Side-chain changes in a minibinder against a Chloroflexota cysteine hydrolase

The target is a cysteine hydrolase from Chloroflexota, or possibly one domain of it, with the sequence: MSKQAVLVIDVVRDFTDPKGKVSHPEAAGIVPHIDRLVSAARERGVLVLWVIDRHRPGKPDWELEWVRPHCEEGTPGVELAPPLVPADEDYVIYKRRYSAFVGTDLDLILRDNHIDTLFLTGTKTNVCIRATAQDAFSHNYRVIVPRECVSTDKPHLHEANLEDIDRYMGQVVSLEEALAVLGGEI

Its site spans helices and neighbouring loops, and faces a 67-residue minibinder with the starting sequence: GELTEDERYDRLLELADQYYQAFEALVEAEEELAEAEARGDRRRARRLERRIRELERLFAELREAID

Predicted complex (target, then binder):
């Protein structure tokens, strides 16, 4: 019997707000689609996990040698994009590497909840989403990516990484297809 | 009353489209401002600064409508 969870990765103001440190216009565009999926997940009893990029200001951080300072603890940049709000039953996970599995308790949470299937949403398609899809695959999770729920700022990287995910790591589907199987048995 | 899930989704799509268009306009205005400042074109820079503030107010309004 399949048990599913929805991951919402880095859908925070530093990615979605025009003044955000690492923002791109496409990140704002995925929010309504993610809101729809999350609302359906709650209605159907599907676990939702919010994964938030969060770095400690002024502390050494290997990732910040590659990406400008962003999603700093204590700033608005780490706030979820409106209207997204965690419910009491949801998990909130903080990370400071691309993959949601690295340096977090995500795998433990998923095991404790007997999850075997992940809907991955958020940004960026070719960075945090790709890295998480690859780790999820390597830990034997089924991966489903609703294409309307992920974004990046370079279309060719968006398409290439979705192609790789669909070929080697999981399935890329429409939001409508994701909603059709959400909360159902596979 | 409350919106249905479909009505909520459609409303958010409308707001996100406006947000996206304003976001692109802001990026363009900021690039033009940097160019105007590099050339010392003070009149154009002031015009662009006003445009940017107008767009920022629009974002605040859109965020409230989204909430």

The site is rich in proline, with target P18, P25, P32, P82 and P83 lying among the charged residues R13, D17, K19, D35 and R36. Helix 1 of the binder runs along this surface, while helix 2 reaches the target loops around P18 and P82. All structures and binding effects described here are computed, not measured. Each variant is built on and compared with the current lead, which is initially the starting design.

Carrying E30→T and D67→F, the binder is predicted to interact with the target more weakly than the current lead does. E30, in helix 1, forms a salt bridge with target K19, and the terminal D67 rests against target P82. Threonine cannot supply that charge, and phenylalanine adds bulk at the chain end. The variant has no reliably modelled complex, and either change could be responsible.

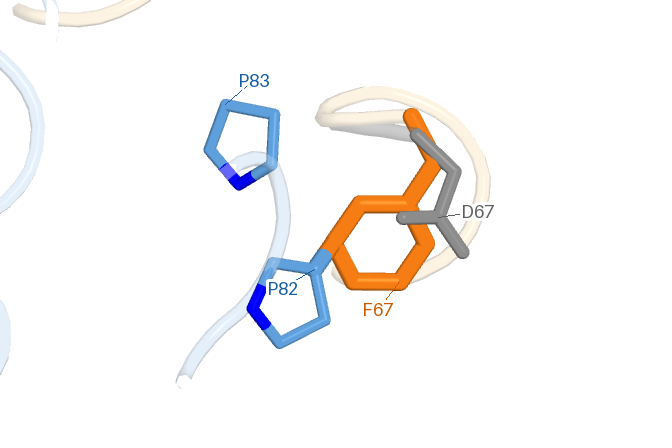
D67→F near target P82 and P83, with the old side chain gray, the new one orange and target residues blue, as in all close-ups. These views use one predicted model apiece and draw its polar contacts as dashes; some don't hold up in repeat predictions, and the text doesn't count them.

Applied together, Y20→W and I66→Y are predicted to be detrimental to binding. Y20, in helix 1, lies against target P25 and E26, and I66, in helix 2, against target P82 and P83. Both replacements are larger and may fit these surfaces poorly, but their placement is uncertain and their effects cannot be separated.

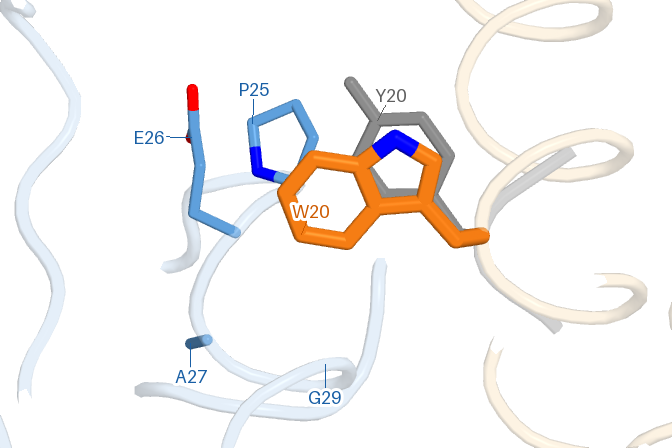
Y20→W beside target P25, E26, A27 and G29.

In terms of predicted binding, R8→N is neither a gain nor a loss, and the current lead is retained. The arginine in helix 1 forms a salt bridge with target D35, which the shorter, neutral asparagine hardly reaches. This bridge appears to contribute little, as is common for ion pairs that compete with water.

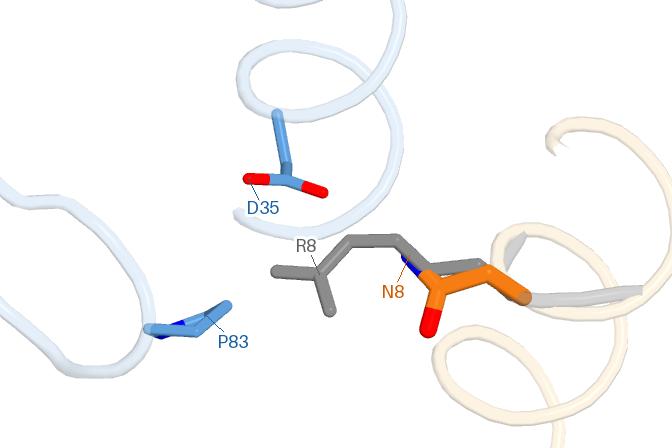
R8→N with target D35 and P83.

With E5→W, the modelled interaction is far weaker than that of the current lead. E5, near the start of helix 1, only grazes target R36 and S39, so its contacts do not explain a loss this large. The bulk of the indole or the removal of a negative charge may matter, but there is no dependable structure of the variant to decide between them.

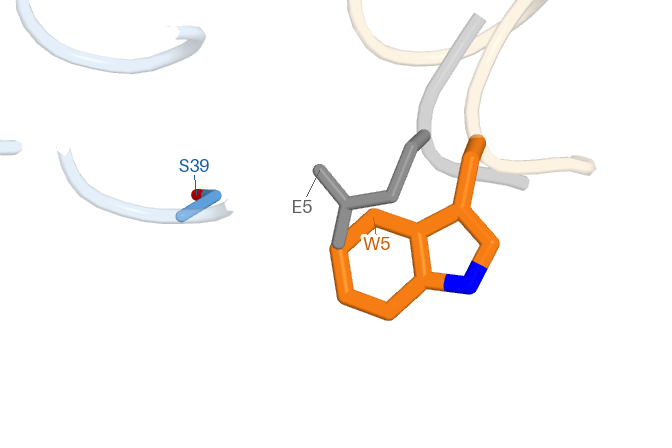
E5→W near target S39, with the variant superimposed on the earlier design's pose.

F23→R is predicted to be highly detrimental to binding. From helix 1, F23 fits against target D17, P18, S23, H24 and P25, whereas the arginine variant cannot be placed with confidence. A flexible, charged side chain is probably a poor substitute for a flat, nonpolar ring here, and would be costly to strip of water.

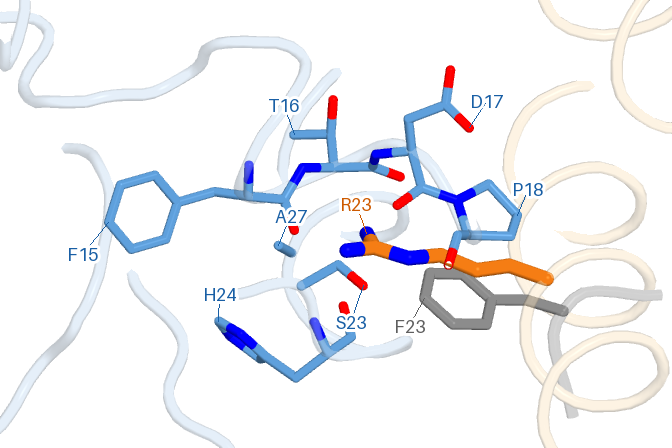
F23→R, overlaid on the earlier design's pose, among target residues including D17, P18, S23 and H24.

For computed binding, F23→Y is a step backward from the current lead. Tyrosine preserves the ring that meets the target between D17 and P25, which may be why it costs less than arginine. Although its bound arrangement is uncertain, the two results suggest that this spot has little tolerance for added polarity or length, even a hydroxyl group.

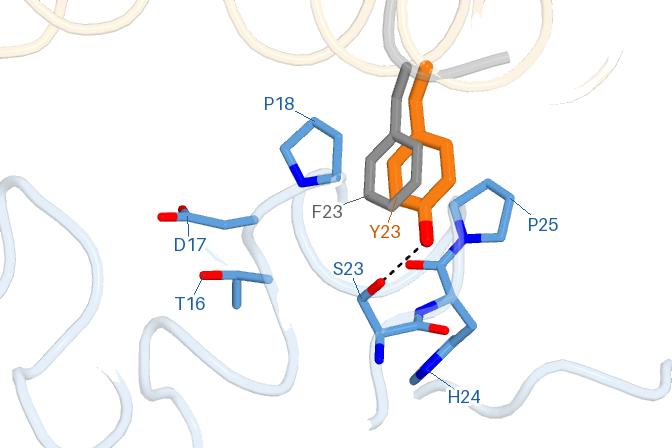
F23→Y with target T16, D17, P18, S23, H24 and P25.

Bearing E56→Q and R63→G, the binder is expected to engage the target far more weakly than the current lead. In helix 2, E56 lies against target K19 and pairs with its charge, while R63 forms a salt bridge with target D17 close to the like-charged R13. The variant, which has no well-defined pose, gives up both charges. Glycine also tends to destabilize helices, so the loss may reflect folding as well as contact.

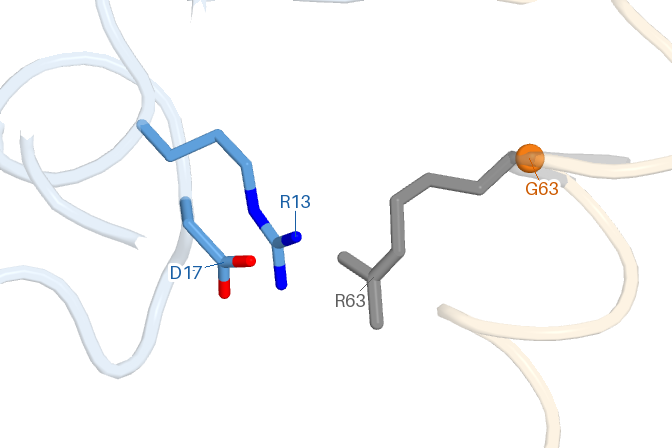
R63→G near target R13 and D17, with the variant laid onto the earlier design's pose.

Applied to this binder, Y9→L is predicted to harm binding severely. Y9, in helix 1, rests on target P32, H33 and R36 and hydrogen bonds to H33. Leucine offers neither a flat ring nor a polar group, and no trustworthy complex emerges with it. Hydrophobic character alone seems insufficient at this position.

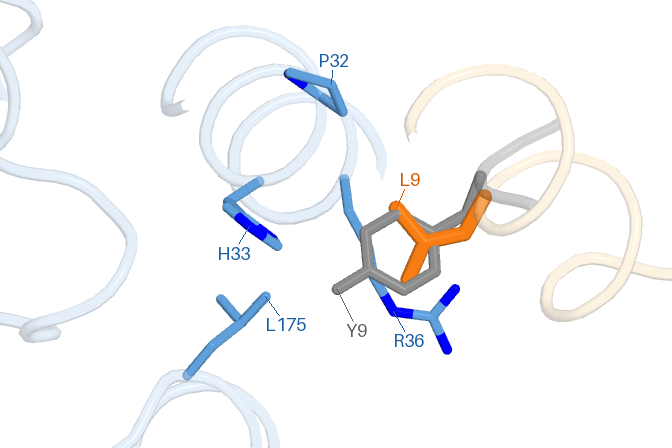
Y9→L, superimposed on the earlier design's pose, with target P32, H33, R36 and L175.

In modelled binding, Y9→H is about level with the current lead and is not carried forward. Histidine stays against target R36 but loses the tyrosine's contacts with P32 and H33. Nearby, binder E5 and R8 gain hydrogen bonds to target S39, although E5 also approaches the like-charged target D35. These bonds may offset the losses, and the contrast with leucine suggests that a planar, polar ring suits position 9.

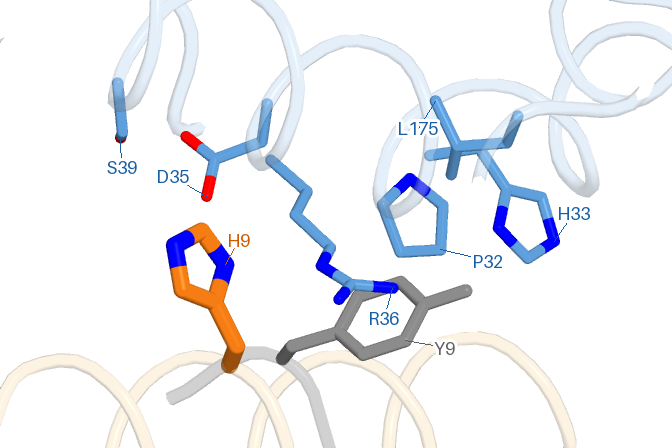
Y9→H with target P32, H33, D35, R36, S39 and L175.

Carrying L12→K and D67→Q, the binder forms a far weaker predicted interaction than the current lead. L12, in helix 1, sits against target P32, D35 and P83, and the terminal D67 touches target P82. The variant's position on the target is unresolved. Placing a charge between prolines is a plausible cause, though this pair of changes cannot establish it.

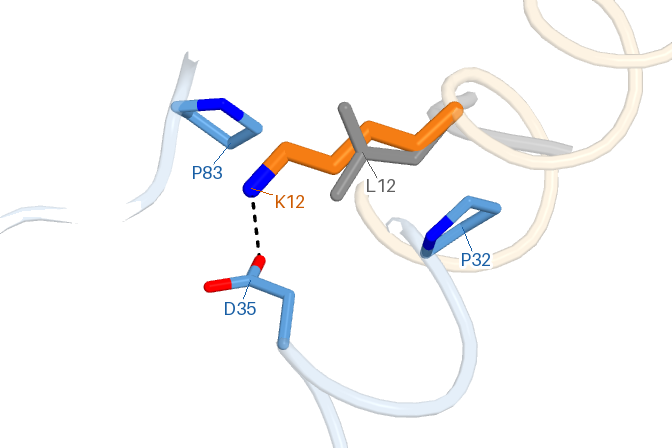
L12→K beside target P32, D35 and P83.

I66→M is predicted to be beneficial for binding, and this variant becomes the current lead. At the end of helix 2, isoleucine contacts target P82 and P83, whereas methionine lies against P82 alone. The contacts therefore do not explain the gain, although an unbranched, flexible side chain may settle more easily against this loop.

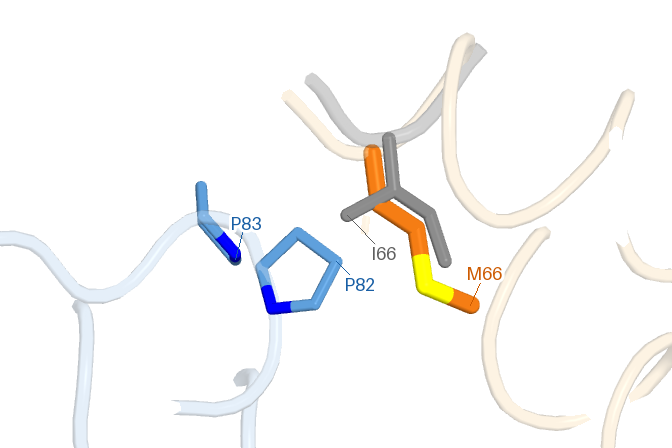
I66→M at target P82 and P83.

In terms of expected binding, R8→F with M66→Y is a large step backward from the current lead. The changes remove the salt bridge to target D35 and replace the methionine on target P82, leaving no reliable pose. Because R8→N shows little cost in losing that bridge, aromatic bulk at one or both positions is the likelier cause. Tyrosine at 66 again accompanies a loss, but again not in isolation.

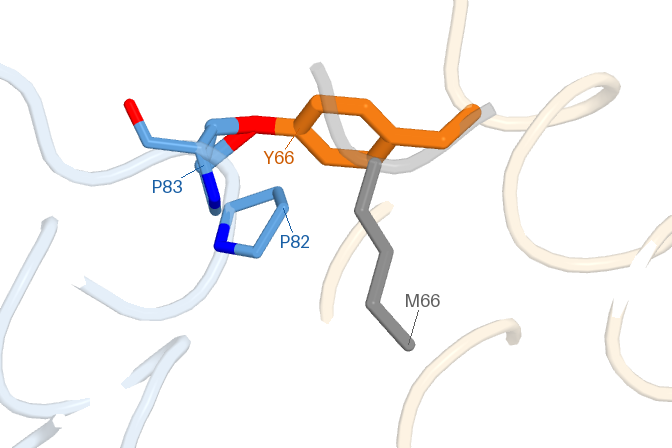
M66→Y next to target P82 and P83.

With L13→F and E24→D, both in helix 1, the computed interaction is much weaker than that of the current lead. L13 touches target P32, and E24 touches target P25. Phenylalanine may crowd the former proline and the shorter aspartate may fall short of the latter, while also favoring a helix less. Without a dependable structure, neither explanation can be preferred.

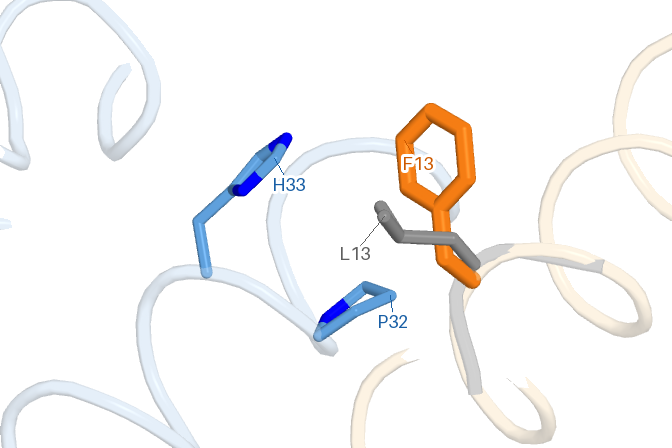
L13→F beside target P32 and H33.

Applied together, A16→V and E30→W are predicted to be strongly detrimental. In helix 1, the small A16 sits directly on target P32, and E30 pairs with target K19. Branched valine could hold the helix away from the target, and tryptophan replaces the pairing charge with a large ring. The bound arrangement is uncertain, as is each change's share of the loss.

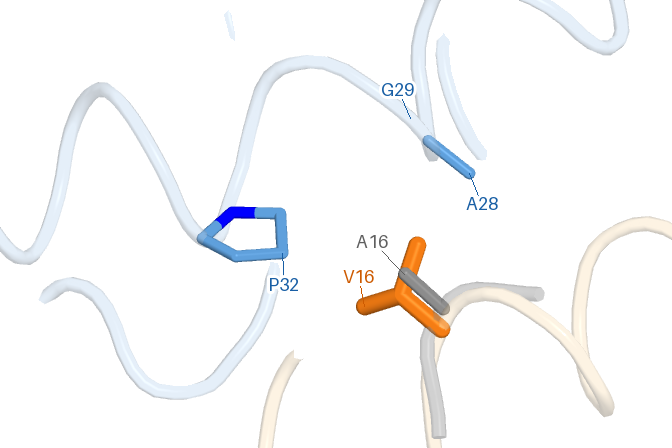
A16→V facing target A28, G29 and P32.

For predicted binding, E24→M is an improvement, and it joins M66 in the current lead. Both the old and new side chains reach from helix 1 to target P25, but methionine offers the proline ring a nonpolar partner, which probably suits it better than a carboxylate does. An unfavorable approach between binder E5 and target E43 also disappears, though it is far from the change and its role is unclear.

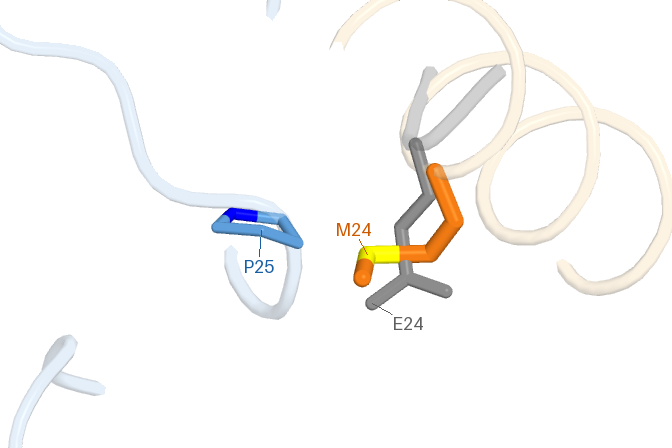
E24→M at target P25.

Carrying R63→Q, the binder forms a modelled interaction that roughly matches that of the current lead, which stays in place. The arginine in helix 2 contacts target R13 and P82 and pairs with D17, at the price of bringing its positive charge near R13. Glutamine instead hydrogen bonds to both R13 and D17. Giving up an attraction and a repulsion together appears to leave the balance unchanged.

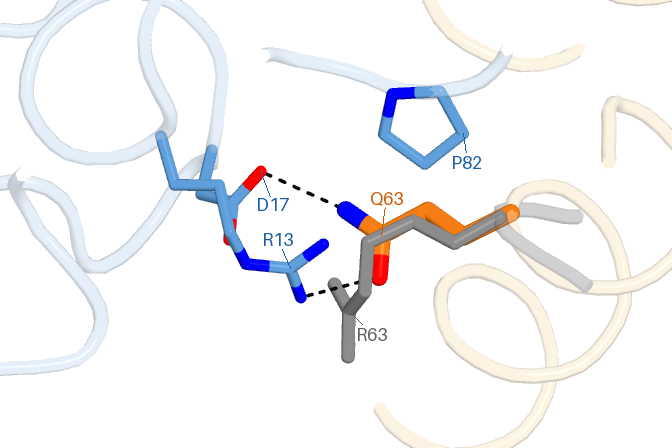
R63→Q with target R13, D17 and P82.

Applied alone, L12→K is predicted to be very damaging to binding. The leucine in helix 1 covers target P32, D35 and P83, and the lysine variant yields no convincing complex. Lysine could in principle pair with D35, but nonpolar contact with the prolines seems to matter much more. This change could thus account for the earlier loss in combination with D67→Q.

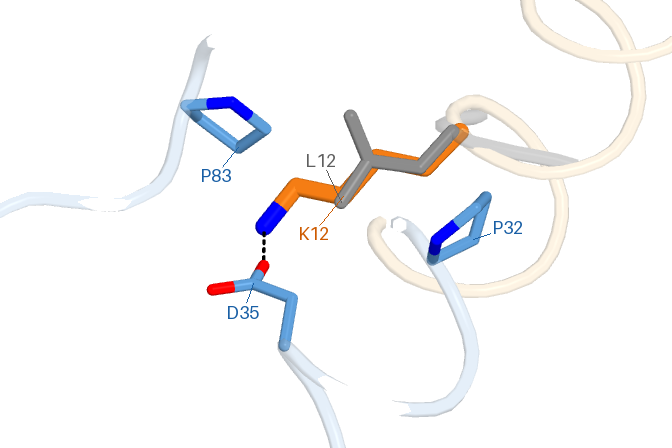
L12→K among target P32, D35 and P83.

In terms of predicted binding, L26→F with R63→E is an improvement over the current lead, and both changes are kept. In helix 1, phenylalanine retains the leucine's contact with target P18 and extends to K19. In helix 2, glutamate reverses the arginine's charge relationships, forming a salt bridge with target R13 and lying near the like-charged D17, while still touching P82. Elsewhere, binder Y20 and F23 regain their starting contacts with target E26 and D17, respectively, and M66 shifts from target P82 to P83. The broader ring, the new ion pair or these adjustments could underlie the gain, so neither change can be credited alone.

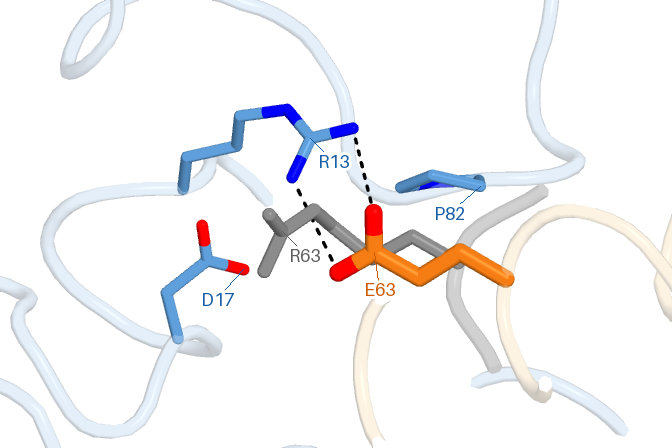
R63→E beside target R13, D17 and P82.

The best design overall combines E24→M, L26→F, R63→E and I66→M. It has a confidently modelled interface and is predicted to bind far better than the starting design. Its sequence is: GELTEDERYDRLLELADQYYQAFMAFVEAEEELAEAEARGDRRRARRLERRIRELERLFAELEEAMD

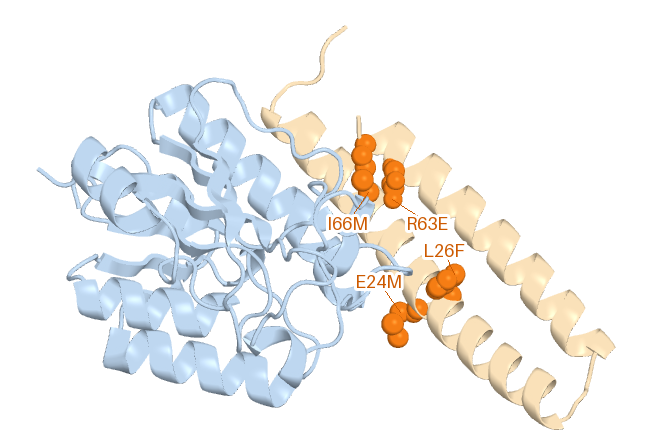
The whole final complex, with the target pale blue, the binder pale orange and side chains that differ from the start shown as orange spheres.

The predictions favor a binder that covers this target's prolines with closely fitting, largely nonpolar side chains. The clearest requirements lie in helix 1: leucine at 12 against target P32 and P83, phenylalanine at 23 between target P18 and P25, and a polar ring, tyrosine or histidine, at 9 against target R36. Methionine is favored at 24, on target P25, and at 66, beside target P82 and P83. Binder L13, A16, Y20 and F26 extend this surface, though their preferences rest on paired changes, and Y19 and F59 contact target P18 but are untested.

Charged positions are harder to generalize. Binder R8 can lose its salt bridge at little predicted cost, and position 63, facing both target R13 and D17, accepts arginine, glutamine or, alongside F26, glutamate. Binder E56 remains paired with target K19. The predictions argue against positive charge at 12 or 23, tyrosine at 23, leucine at 9 and tryptophan at 5. More tentatively, they disfavor added bulk at 13, 16 and 20, tyrosine at 66 and glycine at 63.